# Designing a minibinder for a strand and helix on TsaE

The site on TsaE, a tRNA threonylcarbamoyladenosine biosynthesis protein from a Chloroflexota bacterium, poses a mixed chemical problem. An exposed strand offers backbone hydrogen bonds, while the neighboring helix sets greasy side chains among positively charged arginines and a lysine. A binder has to cover the nonpolar surface without burying those charges unpaired.

The target sequence: MRLGALLKPGMVIGLIGDLGAGKTTFVQGIAAGWGALDPVTSPTFILLNVYRRPDGQNLYHLDAYRLQSPNEAWDLDLPTAWDSGPLVVEWADRIADVLPPDRLDIHLTWLDDWKRHLLFEARGPESLRLLRRFHKSTVGT

The starting 94-residue minibinder: MSEKEKEIYDVFDELAEFLAENMPNINNVPGGKLYWDPDSIGNPEQRLKMEEEYLEETVEDLEKLINSPEAAKLSEEKKKELKEILERMKKILQ

Structure prediction before any mutation:
Amino acid sequence: MRLGALLKPGMVIGLIGDLGAGKTTFVQGIAAGWGALDPVTSPTFILLNVYRRPDGQNLYHLDAYRLQSPNEAWDLDLPTAWDSGPLVVEWADRIADVLPPDRLDIHLTWLDDWKRHLLFEARGPESLRLLRRFHKSTVGT
Amino acid sequence: MSEKEKEIYDVFDELAEFLAENMPNINNVPGGKLYWDPDSIGNPEQRLKMEEEYLEETVEDLEKLINSPEAAKLSEEKKKELKEILERMKKILQ
């Protein structure tokens, strides 16, 4: 996934939608494109998954569906995570209040019967820049 | 990439940089919603059509922004810069 190759610390990707297993597959593609080594198994008590890169950087992954309430997201100290490496959040709409306002949300949805679409929602200028860089990268290579 | 596609990416780069420097806390960024069909990958004609439609929607968003209270806070020089970006986007669509 070319999107993963563009991710830097401070960037947050929200994944939203009613697509069953599709979100997890999407996250695996992002992590692979970012350069992750073998996937780390999910921590039993931390809910926040970490994918490592050979240069010591981390990509963080949270499945907000696993939270008992949206308020539990405050206890995870997500700003510390996203300041040190990119963060991908499944079910991001459940915890939107604790996520940075400038983020890129990706809606995985069905359009008109059987066709699947992605809706990219850049919620601020930096995420707009990320979105445009991503789409430009699909043109030239 | 066609010359038109280059112009579209360039003007979006200018818009994004302008907004980041001058309106970083904007709630409804112009061009913030893009409906993307993955099947357009590898189809240059379909990709250009998608980019043109996205540019049309962004022009509408930017016209709303220029007339908004958020834009009213900008200096006259910055308002002029934003309007120049809008006019360049409209020219690409002609």
């Amino acid at each position: 996934m070319r999107l993963g190759a563009l991710l830097k610390p401070g960037m947050v990707i929200g994944l939203i939608g009613d697509l069953g297993a599709g979100k997890t597959t999407f996250v695996q593609g992002i992590a692979a494109g970012w350069g992750a080594l073998d996937p780390v198994t999910s921590p039993t008590f931390i809910l926040l998954n970490v994918y490592r890169r050979p240069d010591g950087q981390n990509l963080y992954h949270l499945d907000a569906y696993r939270l008992q309430s949206p308020n539990e997201a405050w206890d995870l100290d997500l700003p510390t995570a996203w300041d040190s490496g990119p963060l991908v959040v499944e079910w991001a709409d459940r915890i939107a209040d604790v996520l940075p306002p400038d983020r890129l949300d990706i809606h995985l949805t069905w359009l008109d019967d059987w066709k699947r679409h992605l809706l990219f929602e850049a919620r601020g200028p930096e995420s707009l820049r990320l979105l445009r860089r991503f789409h430009k990268s699909t043109v030239g290579t | 990439m066609s010359e038109k596609e280059k112009e579209i990416y360039d003007v979006f780069d200018e818009l994004a940089e302008f907004l980041a420097e001058n309106m970083p806390n904007i709630n409804n960024v112009p061009g913030g919603k893009l409906y993307w069909d993955p099947d357009s990958i590898g189809n240059p004609e379909q990709r250009l059509k998608m980019e043109e439609e996205y540019l049309e929607e962004t022009v509408e968003d930017l016209e709303k922004l220029i007339n908004s209270p958020e834009a009213a806070k900008l200096s006259e020089e910055k308002k002029k810069e934003l309007k120049e970006i809008l006019e360049r986007m409209k020219k690409i669509l002609q």

The binder lays a short strand against the target's strand and surrounds the target's helix with its own helices and loops. Every residue numbered above 100 below belongs to the target, and the rest to the binder. Structures and outcomes alike come from computer predictions, not measurements.

Each round mutates the working design, the best so far, and its mutations are carried forward only if they beat it.

## 1. What do F12W, K33A, E51Y and Y54D do together?

This set is predicted to impair binding severely. Y51 lies against H135 and V139 but gives up the glutamate's salt bridge to R132. D54 supplies a replacement bridge at the expense of the tyrosine's packing, and W12 still meets R132. On the strand, A33 loses the lysine's contact with E121. Moving the negative charge apparently does not compensate, though no single mutation can be blamed.

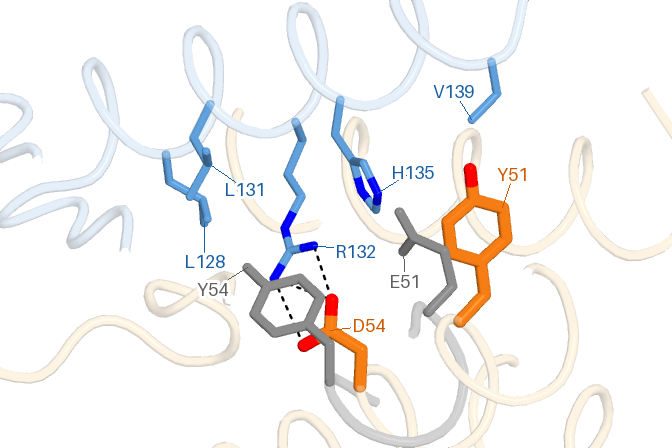
E51Y and Y54D near target R132, H135 and V139, with old side chains in gray, new ones in orange and target residues in blue. The close-ups each come from a single predicted structure, whose polar contacts are dashed; the text goes by what most predictions agree on, which may be fewer bonds.

## 2. How does the binder take E5D, L19A, V29L and E51R?

Together they are predicted to be strongly deleterious. No reliable complex emerges, so only the old contacts offer clues. L19A shortens a side chain that covers P125, V29L adds bulk beside G124, and E51R puts a positive charge where R132 had an acidic partner. E5 only grazed V139.

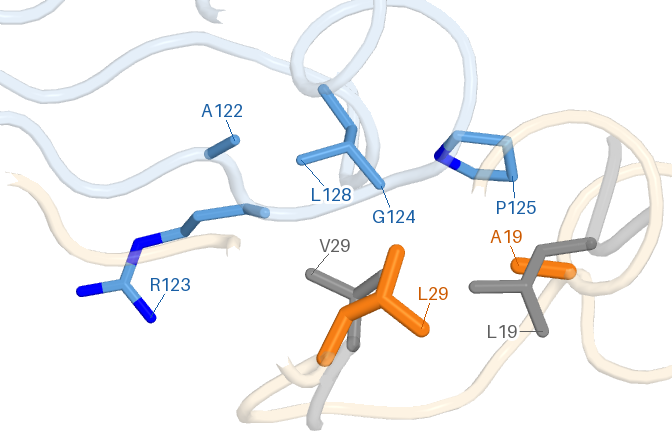
V29L and L19A with target G124, P125 and L128.

## 3. What happens with W36Y alone?

The swap is predicted to diminish binding. Tyrosine keeps the backbone hydrogen bond to L118 and the packing against L118 and F120, but loses tryptophan's contact with H135, which E51 now engages. The larger ring probably spans the gap between the target's strand and helix better.

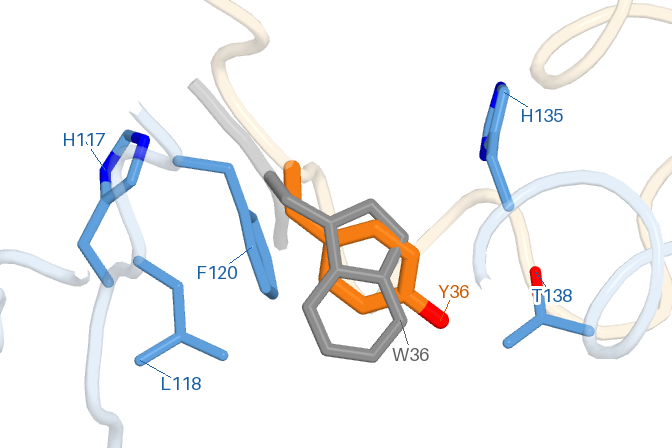
W36Y with target L118, F120 and H135.

## 4. Where do F12W, L19F, K33G and D37N lead?

The combination is predicted to impair binding sharply. The larger aromatics keep their old partners, R132 for W12 and P125 for F19. G33 loses E121, and N37 makes no lasting contact where aspartate brushed K115 and H117. Elsewhere M1 leaves V139 and Y9 leaves H135, although Y35 gains H117. Glycine may loosen the binder's strand, but its effect is not isolated.

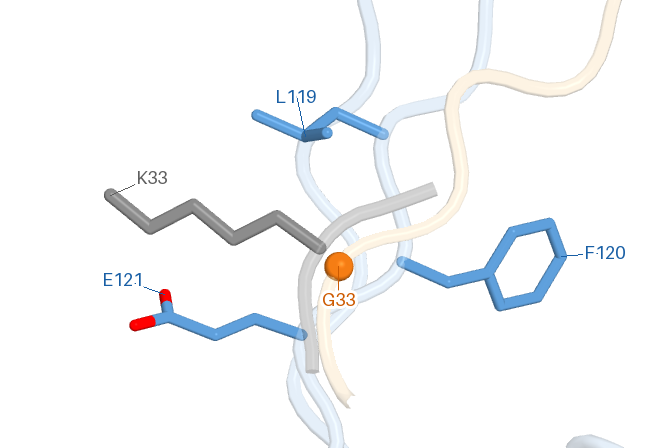
K33G with target L119, F120 and E121.

## 5. What does a phenylalanine do at position 20?

A20F is predicted to be neutral, so alanine stays. The original methyl group sits just at the edge of P125, E126 and R129, whereas the ring rests against E126. There is room here, but a nonpolar ring beside an acidic residue seems to add little.

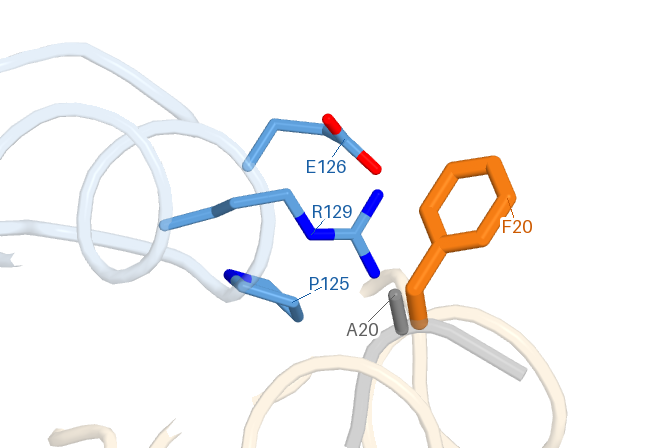
A20F with target P125, E126 and R129.

## 6. What comes of M1D, V29I, G31F and W36F?

These mutations are predicted to diminish binding greatly, and the binder's placement becomes uncertain. M1D puts a charge where methionine met V139, and W36F shrinks the ring that reached L118, F120 and H135. V29I and G31F enlarge loop residues near G124 and L128, where crowding or the loss of glycine's flexibility could matter.

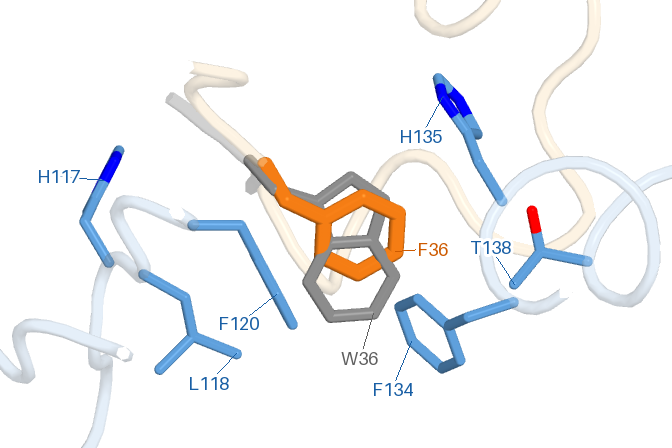
W36F with target L118, F120 and H135.

## 7. How do A16S, L19Q, V29L and Y54F fare?

The set is predicted to be highly deleterious, with no dependable binding geometry. A16 lay against L128 and R129, and L19 against P125, so making both polar may spoil a nonpolar patch. V29L also changes the fit at G124, and Y54F removes a hydroxyl from a ring beside R132.

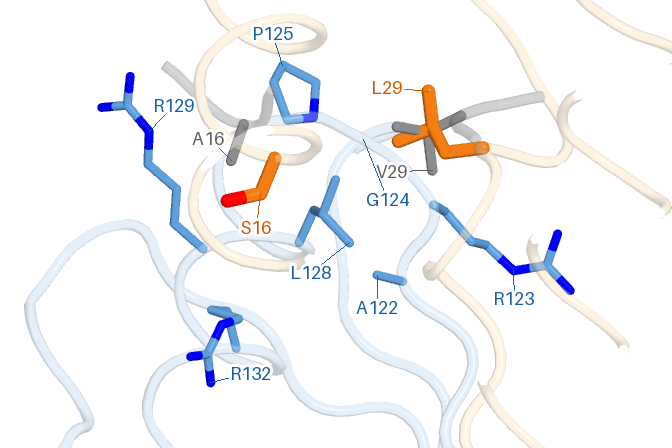
V29L and A16S with target G124, P125, L128 and R129.

## 8. What is the effect of F12M, D13E, E51K and Y54F?

They are predicted to impair binding by a wide margin. M12 and F54 both stay against R132, and E13 only skims K136. K51 forfeits the salt bridge to R132, while Y9 loses that arginine and R47 loses V139. A new bridge from E17 to R129 does not rescue the design. Charge reversal beside a basic helix is a plausible culprit.

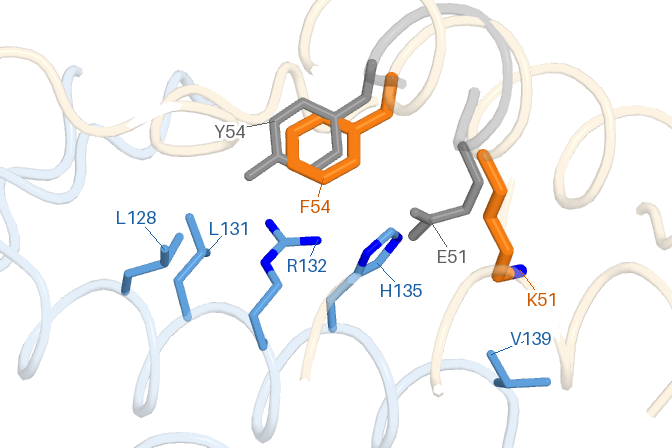
Y54F and E51K with target R132, H135 and V139.

## 9. What about A20W, P24F, G31L and W36Y?

This group is predicted to diminish binding. W20 reaches P125 and E126, but the other added bulk finds little: F24 has no consistent partner and L31 only brushes A122 and R123. Y36 retains H135 this time, while Y9 slips off H135 and V139. W36Y was unfavorable alone and may contribute here, though losing H135 at that position cannot be the reason.

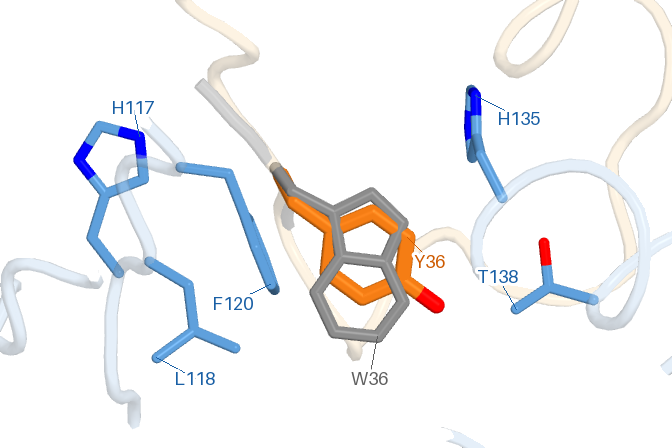
W36Y with target L118, F120 and H135.

## 10. What follows from A16K, A20G, L34K and P38A?

The four are predicted to be severely deleterious, leaving no trustworthy model of the complex. Lysines replace nonpolar residues that faced L128 and R129 (A16) and L131 and H135 (L34), probably forcing positive charge against an already basic helix. Glycine may also weaken the binder's first helix. P38 was only marginally in contact with R116.

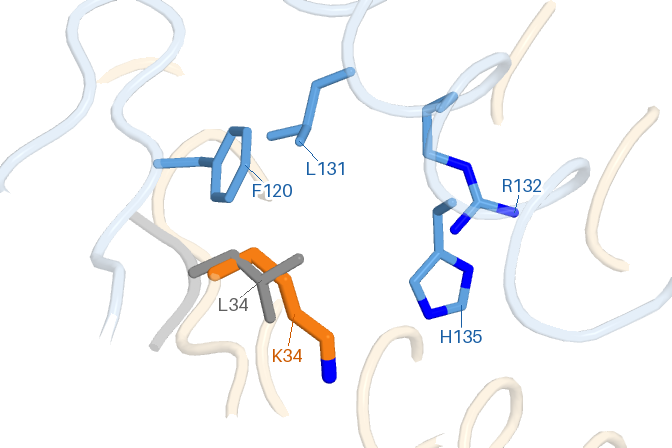
L34K with target F120, L131, R132 and H135.

## 11. What does a valine do at position 20?

A20V is predicted to improve binding, and it joins the working design. Valine settles against P125, E126 and R129, all of which alanine scarcely reached. Nearby, E17 forms salt bridges with R129 and R133. A compact, branched side chain seems to fit this spot better than phenylalanine, which engaged only E126.

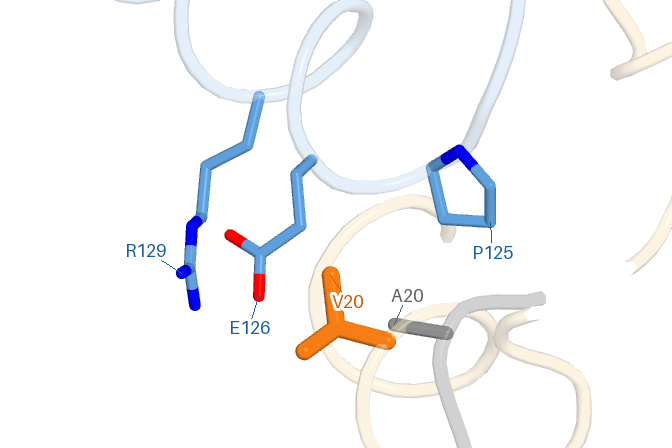
A20V with target P125, E126 and R129.

## 12. What happens with W36L alone?

W36L is predicted to be deleterious. The backbone hydrogen bond to L118 survives, but leucine packs only against F120, letting go of L118 and H135. As with tyrosine, the smaller side chain probably covers this hydrophobic area less well.

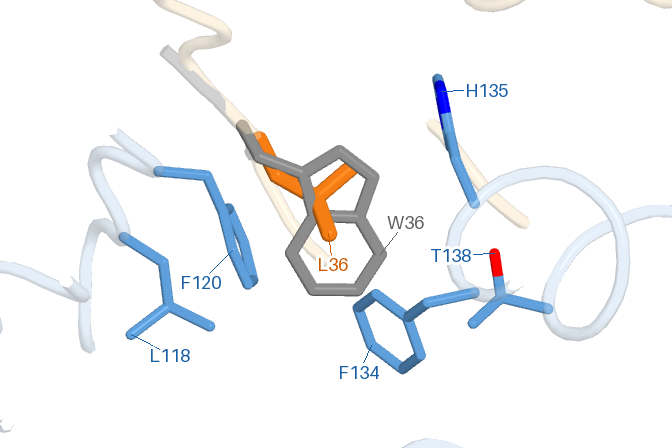
W36L with target L118, F120 and H135.

## 13. How does M1E affect the design?

This mutation is predicted to impair binding. Methionine lay against V139, while glutamate finds no stable partner. W36 also loses H135 as E51 moves against it. The likely lesson is that an acid gains nothing at a nonpolar spot, even on a basic helix.

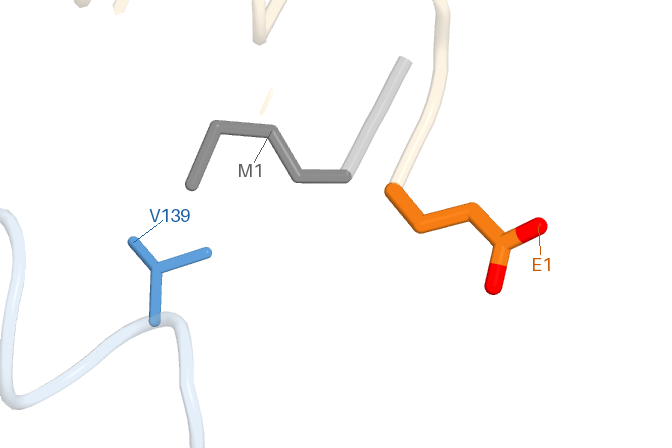
M1E with target V139.

## 14. What does Y35M change?

Y35M is predicted to leave binding about the same and is not kept. Methionine preserves the contact with L119 and adds H117. This face of the strand appears to accept a flexible nonpolar chain as readily as a ring.

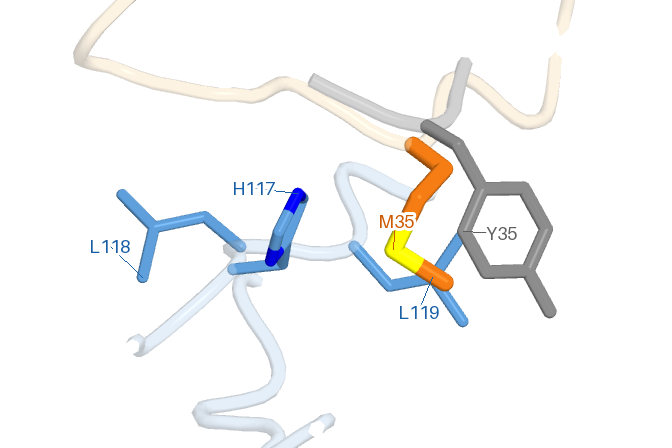
Y35M with target H117, L118 and L119.

## 15. And L34A?

Trimming this leucine is predicted to be neutral, and the working design keeps L34. Alanine loses the contacts with L131 and H135 but holds the backbone hydrogen bond to F120. That suggests the main chain matters more than the side chain here, although it says little about tolerance for a charge such as the earlier lysine.

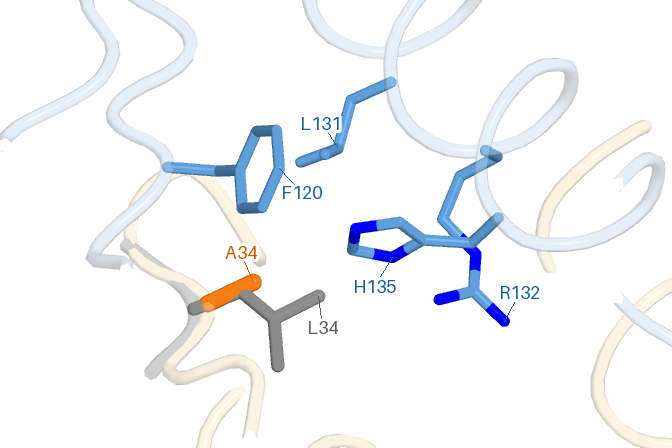
L34A with target F120, L131 and H135.

## 16. What do E5Q, Y9W, I26E and Y35M add up to?

The set is predicted to diminish binding markedly. W9 keeps the tyrosine's partners, Q5 has none, and M35 behaves as it did when neutral alone. E26 largely loses isoleucine's hold on P125. Salt bridges shift too: E51–R132 and E17–R133 disappear, while D13–K136 and D37–K115 form. Placing a charge by the nonpolar proline is a reasonable suspect, but an unproven one.

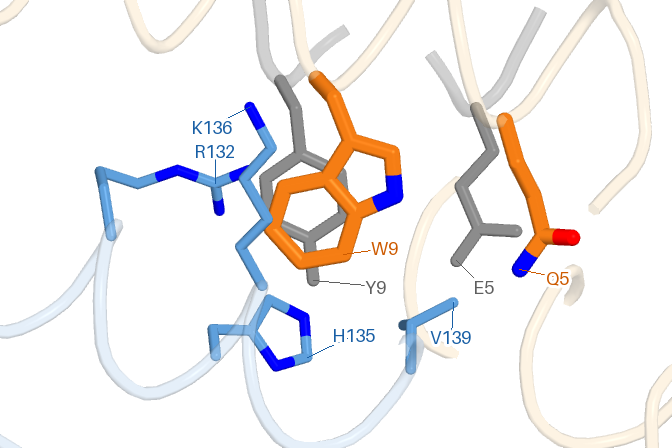
Y9W and E5Q with target R132, H135, K136 and V139.

## 17. How do M1P, F12L, V29P and W36L work together?

The combination is predicted to boost binding, and all four mutations are carried forward. P1 meets T141 instead of V139, L12 stays against R132, and P29 keeps G124 and L128 while releasing A122 and P125. D13 gains salt bridges to R132 and K136, as Y9 loses R132 and H135.

L36 again packs only against F120. Since it was unfavorable alone, the other changes presumably offset it or alter its setting. The smaller L12 may give D13 access to R132, and proline may stiffen the loop, but neither idea is tested separately.

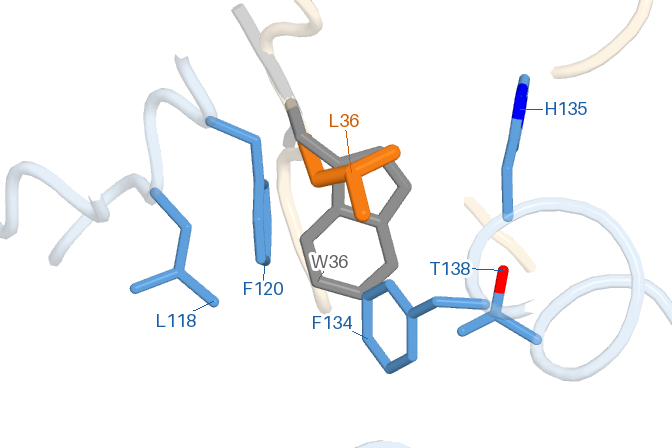
W36L with target L118, F120 and H135.

## What this target wants

The overall best design carries M1P, F12L, A20V, V29P and W36L. It is predicted to bind far better than the starting design, with a confidently modelled interface.

Its sequence: PSEKEKEIYDVLDELAEFLVENMPNINNPPGGKLYLDPDSIGNPEQRLKMEEEYLEETVEDLEKLINSPEAAKLSEEKKKELKEILERMKKILQ

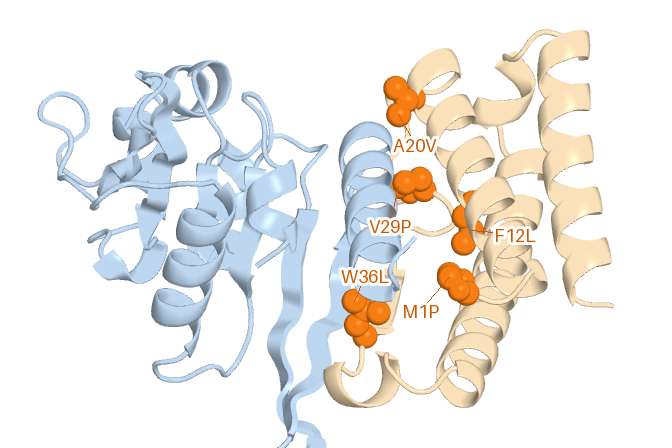
The final complex, with the target in pale blue, the binder in pale orange and side chains that differ from the start as orange spheres.

The predictions favor a paired strand, with binder positions 32, 34 and 36 making backbone hydrogen bonds to A122, F120 and L118. Position 34 tolerates alanine and position 35 methionine. At 36, tryptophan beats tyrosine or leucine as a single change, though leucine works in the final combination.

Around P125 and L128, the models favor nonpolar residues of modest size: A16, L19, V20, I26 and P29. Valine at 20 has the clearest individual support. Farther along the target's helix, L12 meets R132, and Y9 covers K136 and V139. Acids at 13 and 17 pair with R132, K136 and R129, while E51 ends up hydrogen-bonded to H135.

The predictions disfavor an acid at position 1. They also argue against positive charges at 16, 34 or 51 and polar replacements around P125, though those warnings rest on combined mutations.